The target is the fructose-1-phosphate phosphatase YqaB from Planctomycetia: MHTHTWTPPAGTTGLIFDCDGTLANTMPAHYRAWTALLGRFGIPFPEPRFYAMGGMPTASIIRILAGEVGVAVPDVDAMVHEKEQTFLTLLEAVVPIEPVVGIASAHRGKLPIAVASGGYRDTITRTLDRLAIRDWFDAIVTAEDTARHKPDPDVFLEAAKRLGVESAKCVVFEDTDIGLEAARRAGMLGVDVRPWVTRV

The starting binder is a nanobody, numbered sequentially along its chain: QVQLAESGGGLVQPGGSLRLSCSASGGISGIDYSGWYRQAPGKQRELVASILTIGGTLTNYADSVKGRFTISRDNVEKRVYLEMNNLKPEDTAVYYCNAFYGYKNYWGQGTQVTVSS

Co-folded model of the target and the binder:
Amino acid sequence: MHTHTWTPPAGTTGLIFDCDGTLANTMPAHYRAWTALLGRFGIPFPEPRFYAMGGMPTASIIRILAGEVGVAVPDVDAMVHEKEQTFLTLLEAVVPIEPVVGIASAHRGKLPIAVASGGYRDTITRTLDRLAIRDWFDAIVTAEDTARHKPDPDVFLEAAKRLGVESAKCVVFEDTDIGLEAARRAGMLGVDVRPWVTRV
Amino acid sequence: QVQLAESGGGLVQPGGSLRLSCSASGGISGIDYSGWYRQAPGKQRELVASILTIGGTLTNYADSVKGRFTISRDNVEKRVYLEMNNLKPEDTAVYYCNAFYGYKNYWGQGTQVTVSS
């Protein structure tokens, strides 16, 4: 496979990257963490649904899936914590998505660049540290930073604000339909990186 | 504020068909997860079908209705439909429309479907 060549549209003043499935090849590890958690509760999560729901907050996914099978969720935060802790045990195998990381590398220090993720700060920062790219980004926005989450545009709007750039002049890199919709709602150009990703 | 309204329920003979419709008021273009649930007397509410419509369409069905029921969404009219074919007495229940938005589930008031010979 050849490397992808990408250049920003004329007038672009900021680049915003999702993390999971965009910079980091973490989606298989996330799916394993999900099936480990949900299997204990008898909650099915077929792989196509996992990818379709990518970008949603962990708590929202739990509430939707549990509600569909009538499983009580007395402590959604405990389940979120368990899923996240399982994911962290799988970080050793995580690799960069080279075409996307290459774009970030080529523009760091030349354009403002940010991470904007529906994931939690501890998980996102450990993932970026695993790839040794955390210090490339001028801003890192995570689920804790906004009241609303993808497909609402808040995480991307907050990233543009922290970068000091106009939303309409930002490009977003994303690997989920939910994230690409959030970019559209933010008034930003969304780049679907899925054609560049090799699944394991 | 999301408000959901169901219509299309009624009495039908076994083997018959019905089409349920759910409308959402409040001008919300951001509802991307919708579903139909049903509750028979003395039973828990159970999933019938759900639809996720961001970027594409992904449907999910209870095993008991696969091949007989079809969920769909009209994005222009902001409606969710359930086409129910080859109805059986076991399908008798109150059917509820559901949407997930803003971390909350929203429910309609329900529409009665009765399948009786």

All structures and binding outcomes here are computed predictions rather than measurements.

## Round 1

Problem: Does changing the binder's glycine 30 to aspartate, glycine 55 to glutamate and tyrosine 101 to lysine reduce affinity?

Solution: Yes, predicted affinity falls sharply, so the starting design remains the parent. Of these positions, only Gly55 in CDR2 originally reaches the target, grazing its Asp177. Glutamate might be repelled there, but the variant has no reliable pose to show this.

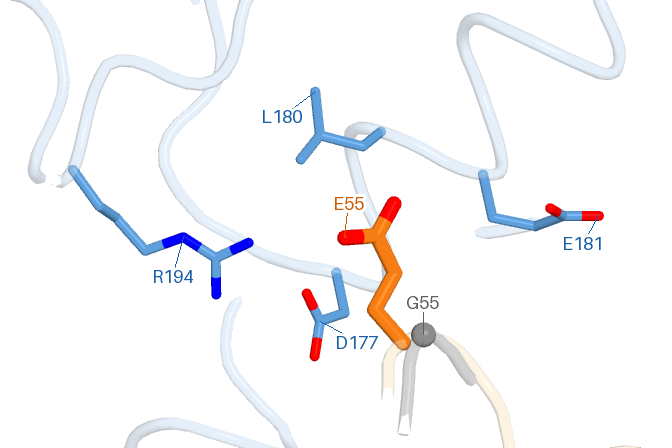
Glycine 55 to glutamate, overlaid on the parent's pose near target Asp177 and Glu181, with the old residue gray, the new orange and the target blue. Only one of the repeated predictions is pictured each time, with dashes for its possible hydrogen bonds; some don't hold up in repeat predictions, and the text doesn't count them.

## Round 2

Problem: With glycine 55 to asparagine and phenylalanine 100 to tryptophan, would binding be weaker or stronger?

Solution: Much weaker, the prediction suggests. In the parent, Phe100 of CDR3 rests against Ser60 and Ile64 on a target helix. The variant cannot be placed with confidence, and either larger residue could be crowding the interface.

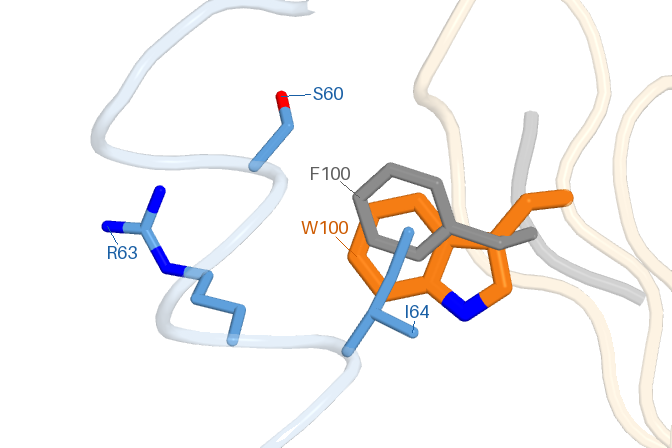
Phenylalanine 100 to tryptophan, beside target Ser60, Arg63 and Ile64.

## Round 3

Problem: What is the binding consequence of serine 29 to glutamine, glycine 55 to phenylalanine and phenylalanine 100 to arginine?

Solution: Greatly reduced predicted binding, with no dependable pose. Ser29 in CDR1 has no stable contact to lose. Arginine at 100 would bring positive charge near target Arg63, though bulk at 55 could equally be responsible.

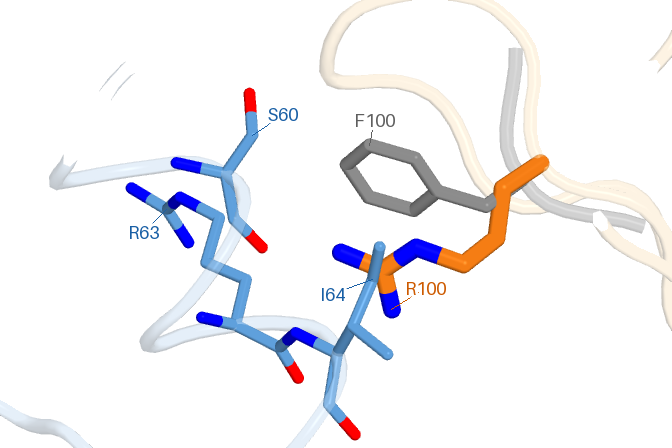
Phenylalanine 100 to arginine, overlaid on the parent's pose near target Ser60, Arg63 and Ile64.

## Round 4

Problem: Following tyrosine 33 to glutamate and glycine 55 to glutamate, how does the binder compare with the parent?

Solution: It is predicted to bind far worse. The parent's Tyr33, in CDR1, lies against target Ile64 and Glu68 and hydrogen-bonds to the latter. Both edits put acids near target acids, which may explain why no convincing complex emerges.

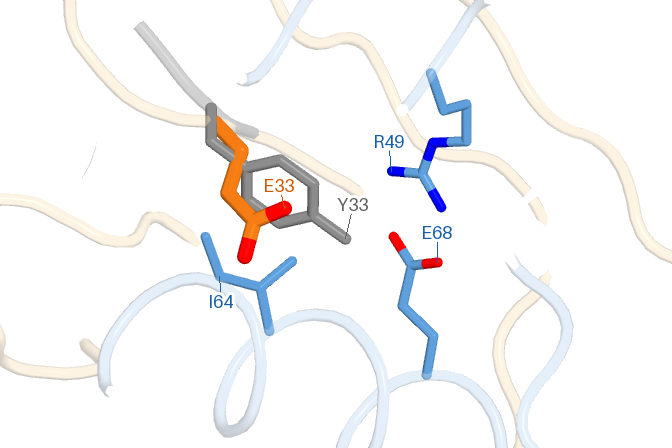
Tyrosine 33 to glutamate, overlaid on the parent's pose near target Arg49, Ile64 and Glu68.

## Round 5

Problem: Does tyrosine 33 to aspartate alone enhance affinity?

Solution: No, modelled affinity is greatly diminished, and this edit suffices to make the pose uncertain. Aspartate probably cannot replace the ring's packing against target Ile64, and it lacks a hydroxyl to donate a hydrogen bond to Glu68.

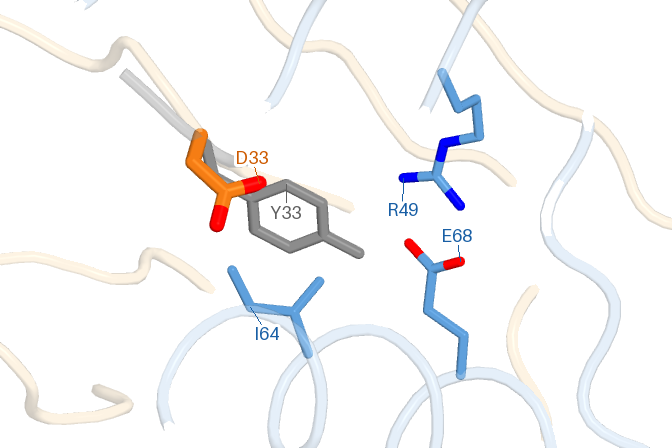
Tyrosine 33 to aspartate, overlaid on the parent's pose near target Arg49, Ile64 and Glu68.

## Round 6

Problem: Do aspartate 32 to tryptophan and tyrosine 33 to valine reduce affinity?

Solution: Yes, computed affinity drops steeply, leaving no trustworthy pose. The parent's Asp32 only brushes target Pro151 and Arg185. Valine at 33 is uncharged but still lacks tyrosine's reach and hydroxyl, a plausible cause, although the bulky tryptophan may contribute.

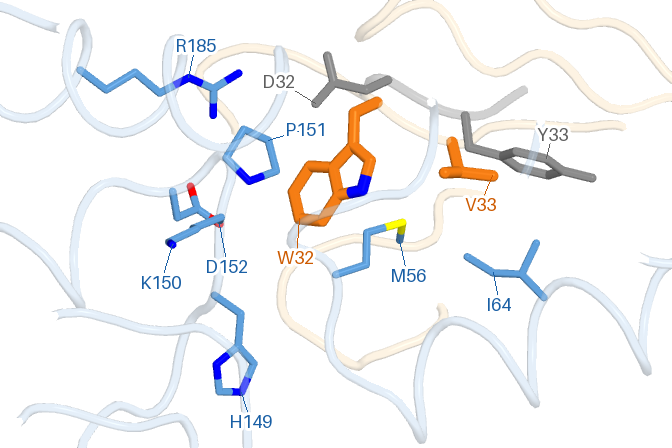
Aspartate 32 to tryptophan and tyrosine 33 to valine, near target Met56, Ile64, Pro151 and Arg185.

## Round 7

Problem: Would tyrosine 103 to glycine make binding weaker or stronger?

Solution: Stronger, by prediction, and this variant becomes the parent. Tyr103 in CDR3 leans on target Pro57, whereas glycine just skims Ser60 and Arg63. Elsewhere, binder Asp32 settles against target Pro151, while binder Asn60 leaves target Arg49. Removing the ring may let the nanobody seat itself differently.

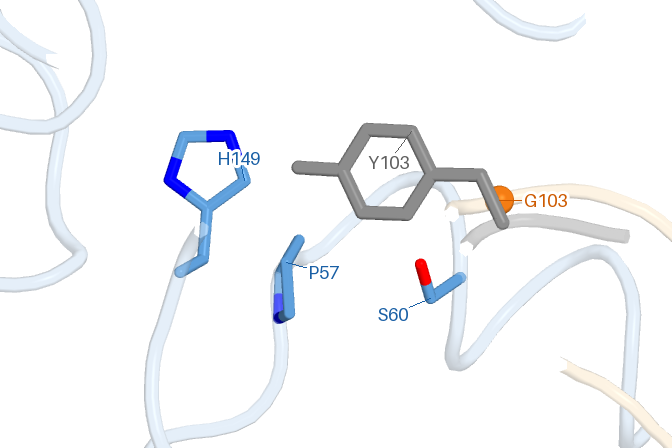
Tyrosine 103 to glycine, near target Pro57, Ser60 and His149.

## Round 8

Problem: What do aspartate 32 to glutamate and asparagine 105 to glutamate mean for binding?

Solution: Enhanced binding is predicted, and both edits carry forward. The longer Glu32 keeps target Pro151 and also reaches Met56. In CDR3, position 105 gains a faint contact with target Arg63, perhaps through charge attraction. Binder Tyr101 also forms hydrogen bonds to target Asp152 and Arg185. Neither edit can be credited alone.

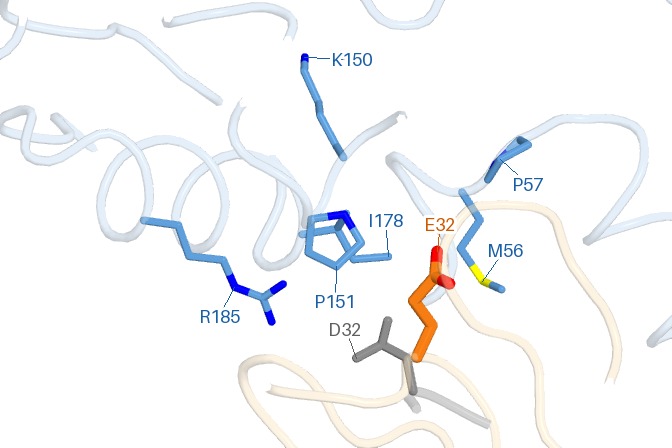
Aspartate 32 to glutamate, near target Met56, Pro151 and Ile178.

## Round 9

Problem: After serine 29 to threonine, phenylalanine 100 to asparagine and tyrosine 101 to histidine, how does binding compare?

Solution: The variant is expected to bind better and becomes the parent. Position 29 loses a slight touch on target Arg185, and Asn100 keeps Ile64 but gives up Ser60 and Arg63. His101 retains the hydrogen bond to target Asp152, loses that to Arg185 and nestles against Pro151. Smaller CDR3 side chains may fit more comfortably, but the contacts do not clearly explain the gain.

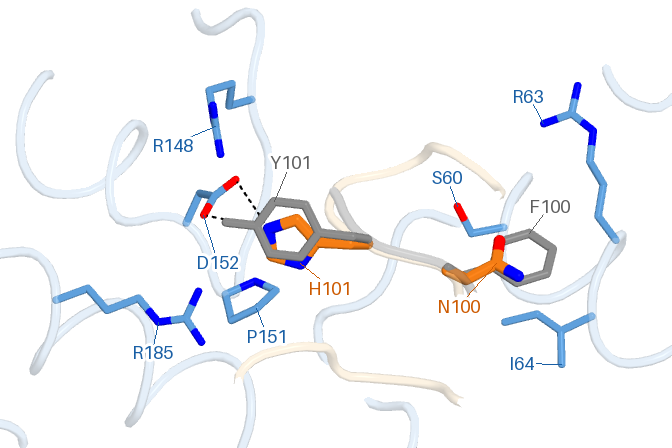
Tyrosine 101 to histidine and phenylalanine 100 to asparagine, near target Ile64, Pro151 and Asp152.

## Round 10

Problem: Does glycine 102 to tyrosine enhance affinity over the parent?

Solution: No, predicted affinity is much diminished. Gly102 in CDR3 hardly meets target His149, while tyrosine packs against and hydrogen-bonds to Asp152. However, the binder loses Gly30's backbone hydrogen bond to target Arg185, Glu32's contact with target Ile178 and His101's with target Pro151. The ring seems to gain its foothold by displacing other residues.

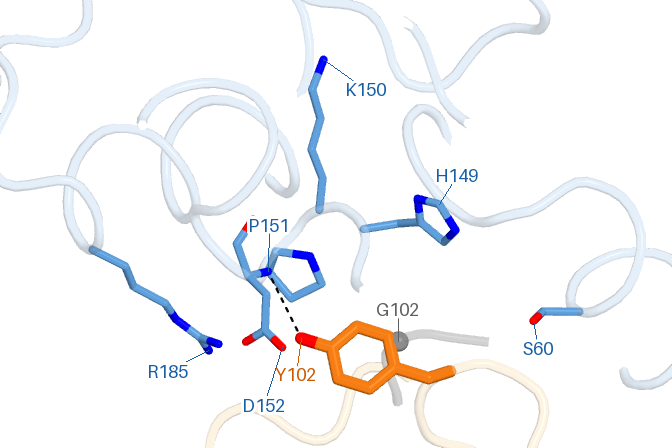
Glycine 102 to tyrosine, near target His149, Pro151 and Asp152.

## Round 11

Problem: Does leucine 52 to isoleucine reduce affinity?

Solution: No, modelled affinity seems steady, and the parent is kept. Leu52 in CDR2 sits against target Met53, and isoleucine touches Ala52 as well. This hydrophobic patch apparently accepts either isomer.

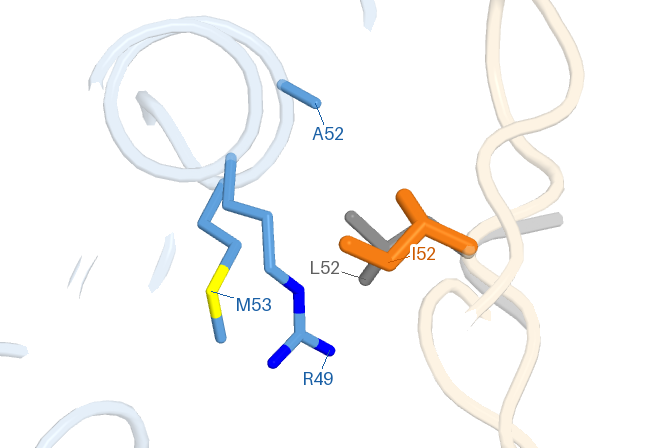
Leucine 52 to isoleucine, beside target Arg49, Ala52 and Met53.

## Round 12

Problem: Would glycine 56 to tryptophan, leucine 58 to glycine and glycine 102 to phenylalanine weaken or strengthen binding?

Solution: Weaken it greatly, according to the prediction. In CDR2, position 56 loses its light touch on target Asp177, and position 58 its packing against Arg49. Phe102 reaches target Arg148 and Asp152, but binder Gly30, Glu32 and His101 lose the same contacts as in round 10. That echo suggests a ring at 102 is part of the trouble.

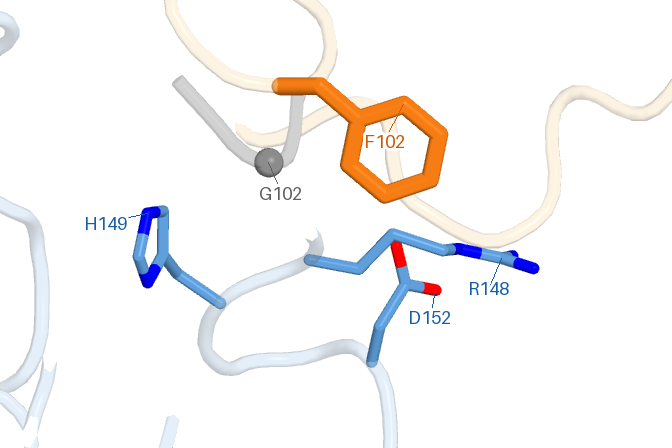
Glycine 102 to phenylalanine, near target Arg148, His149 and Asp152.

## Round 13

Problem: What is the effect on binding of serine 50 to aspartate with leucine 52 to isoleucine?

Solution: Sharply reduced predicted binding, without a credible pose. The parent's Ser50, in CDR2, hydrogen-bonds to target Arg49 and Glu68. Since Ile52 alone is tolerated, aspartate is the likely cause, presumably because it replaces a hydroxyl with negative charge beside Glu68.

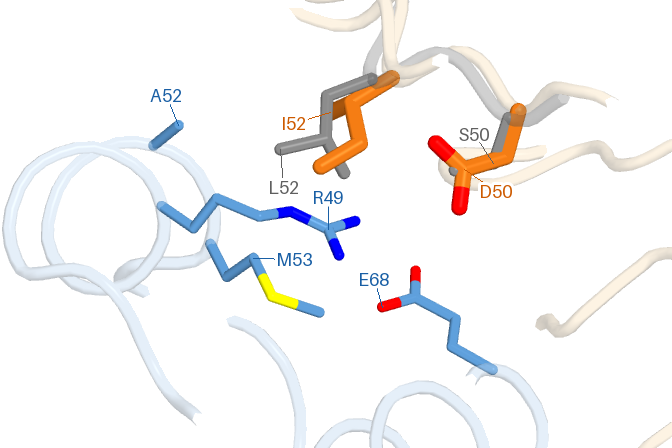
Serine 50 to aspartate and leucine 52 to isoleucine, near target Arg49, Met53 and Glu68.

## Round 14

Problem: Following leucine 52 to phenylalanine, glycine 55 to glutamine and glycine 103 to methionine, how does the binder compare?

Solution: It binds far worse in the prediction, and its placement is uncertain. In the parent, Leu52 meets target Met53, Gly55 grazes Asp177, and Gly103 skims Pro57 and Ser60. Every edit adds bulk, so crowding is plausible at any of them.

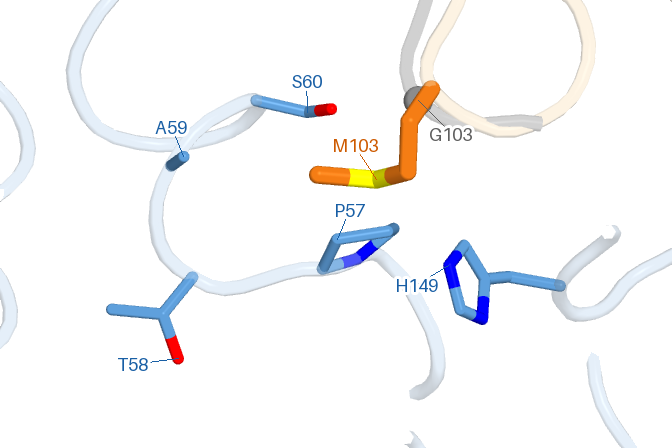
Glycine 103 to methionine, overlaid on the parent's pose near target Pro57, Ser60 and His149.

## Round 15

Problem: Do glutamate 32 to tryptophan, glycine 55 to phenylalanine and leucine 58 to threonine enhance affinity?

Solution: No, computed affinity is far lower, with no settled pose. The edits may disturb Glu32's fit against target Met56, Pro151 and Ile178, crowd target Asp177, or remove Leu58's packing on target Arg49. Their effects cannot be separated.

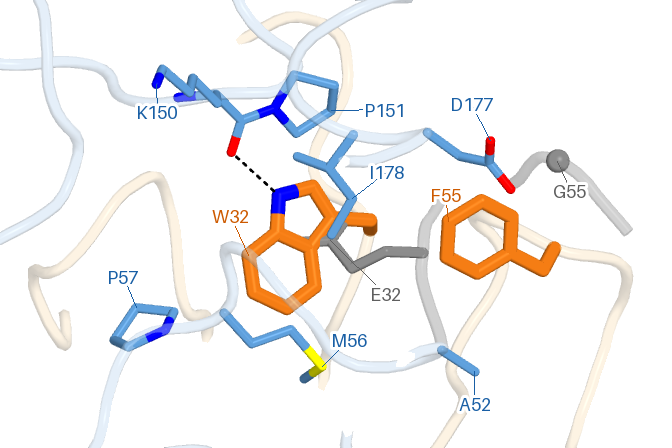
Glutamate 32 to tryptophan and glycine 55 to phenylalanine, near target Met56, Pro151, Asp177 and Ile178.

## What the target wants

The best design comes from round 9 and is predicted to bind far better than the start. It carries Thr29, Glu32, Asn100, His101, Gly103 and Glu105: QVQLAESGGGLVQPGGSLRLSCSASGGITGIEYSGWYRQAPGKQRELVASILTIGGTLTNYADSVKGRFTISRDNVEKRVYLEMNNLKPEDTAVYYCNANHGGKEYWGQGTQVTVSS

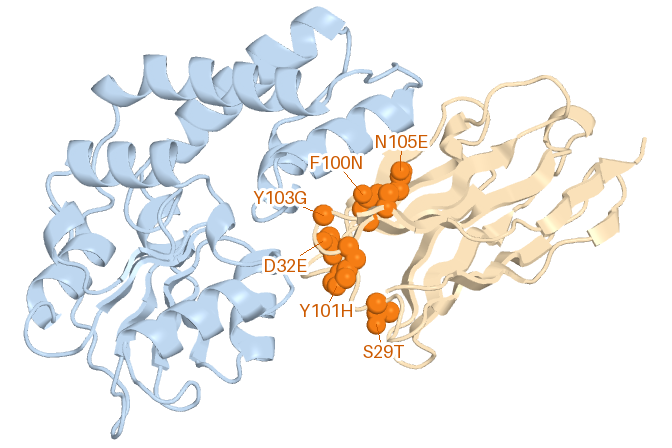
The final complex, with the target pale blue, the binder pale orange and side chains that differ from the start as orange spheres.

The predictions favor neutral hydrogen-bond donors around target Glu68: binder Tyr33, whose ring also covers target Ile64, along with Ser50 and framework Asn60. Aliphatic binder residues supply packing, with Leu47 on target Glu68, leucine or isoleucine at 52 on Met53, Leu58 on Arg49, and Ile54 between Pro151 and the helix bearing Ile178.

Around the target's Pro151 loop, the favored design combines a long Glu32 side chain with His101 bonded to target Asp152, while Gly30's backbone holds target Arg185 nearby. Its CDR3 is lean, with asparagine at 100 and glycines at 102 and 103.

The predictions argue against acids at binder positions 33 and 50 and rings at 102 and 103, even when a ring makes contacts of its own. Keeping Gly55 also looks prudent, since every variant replacing it fares badly, though always alongside other edits.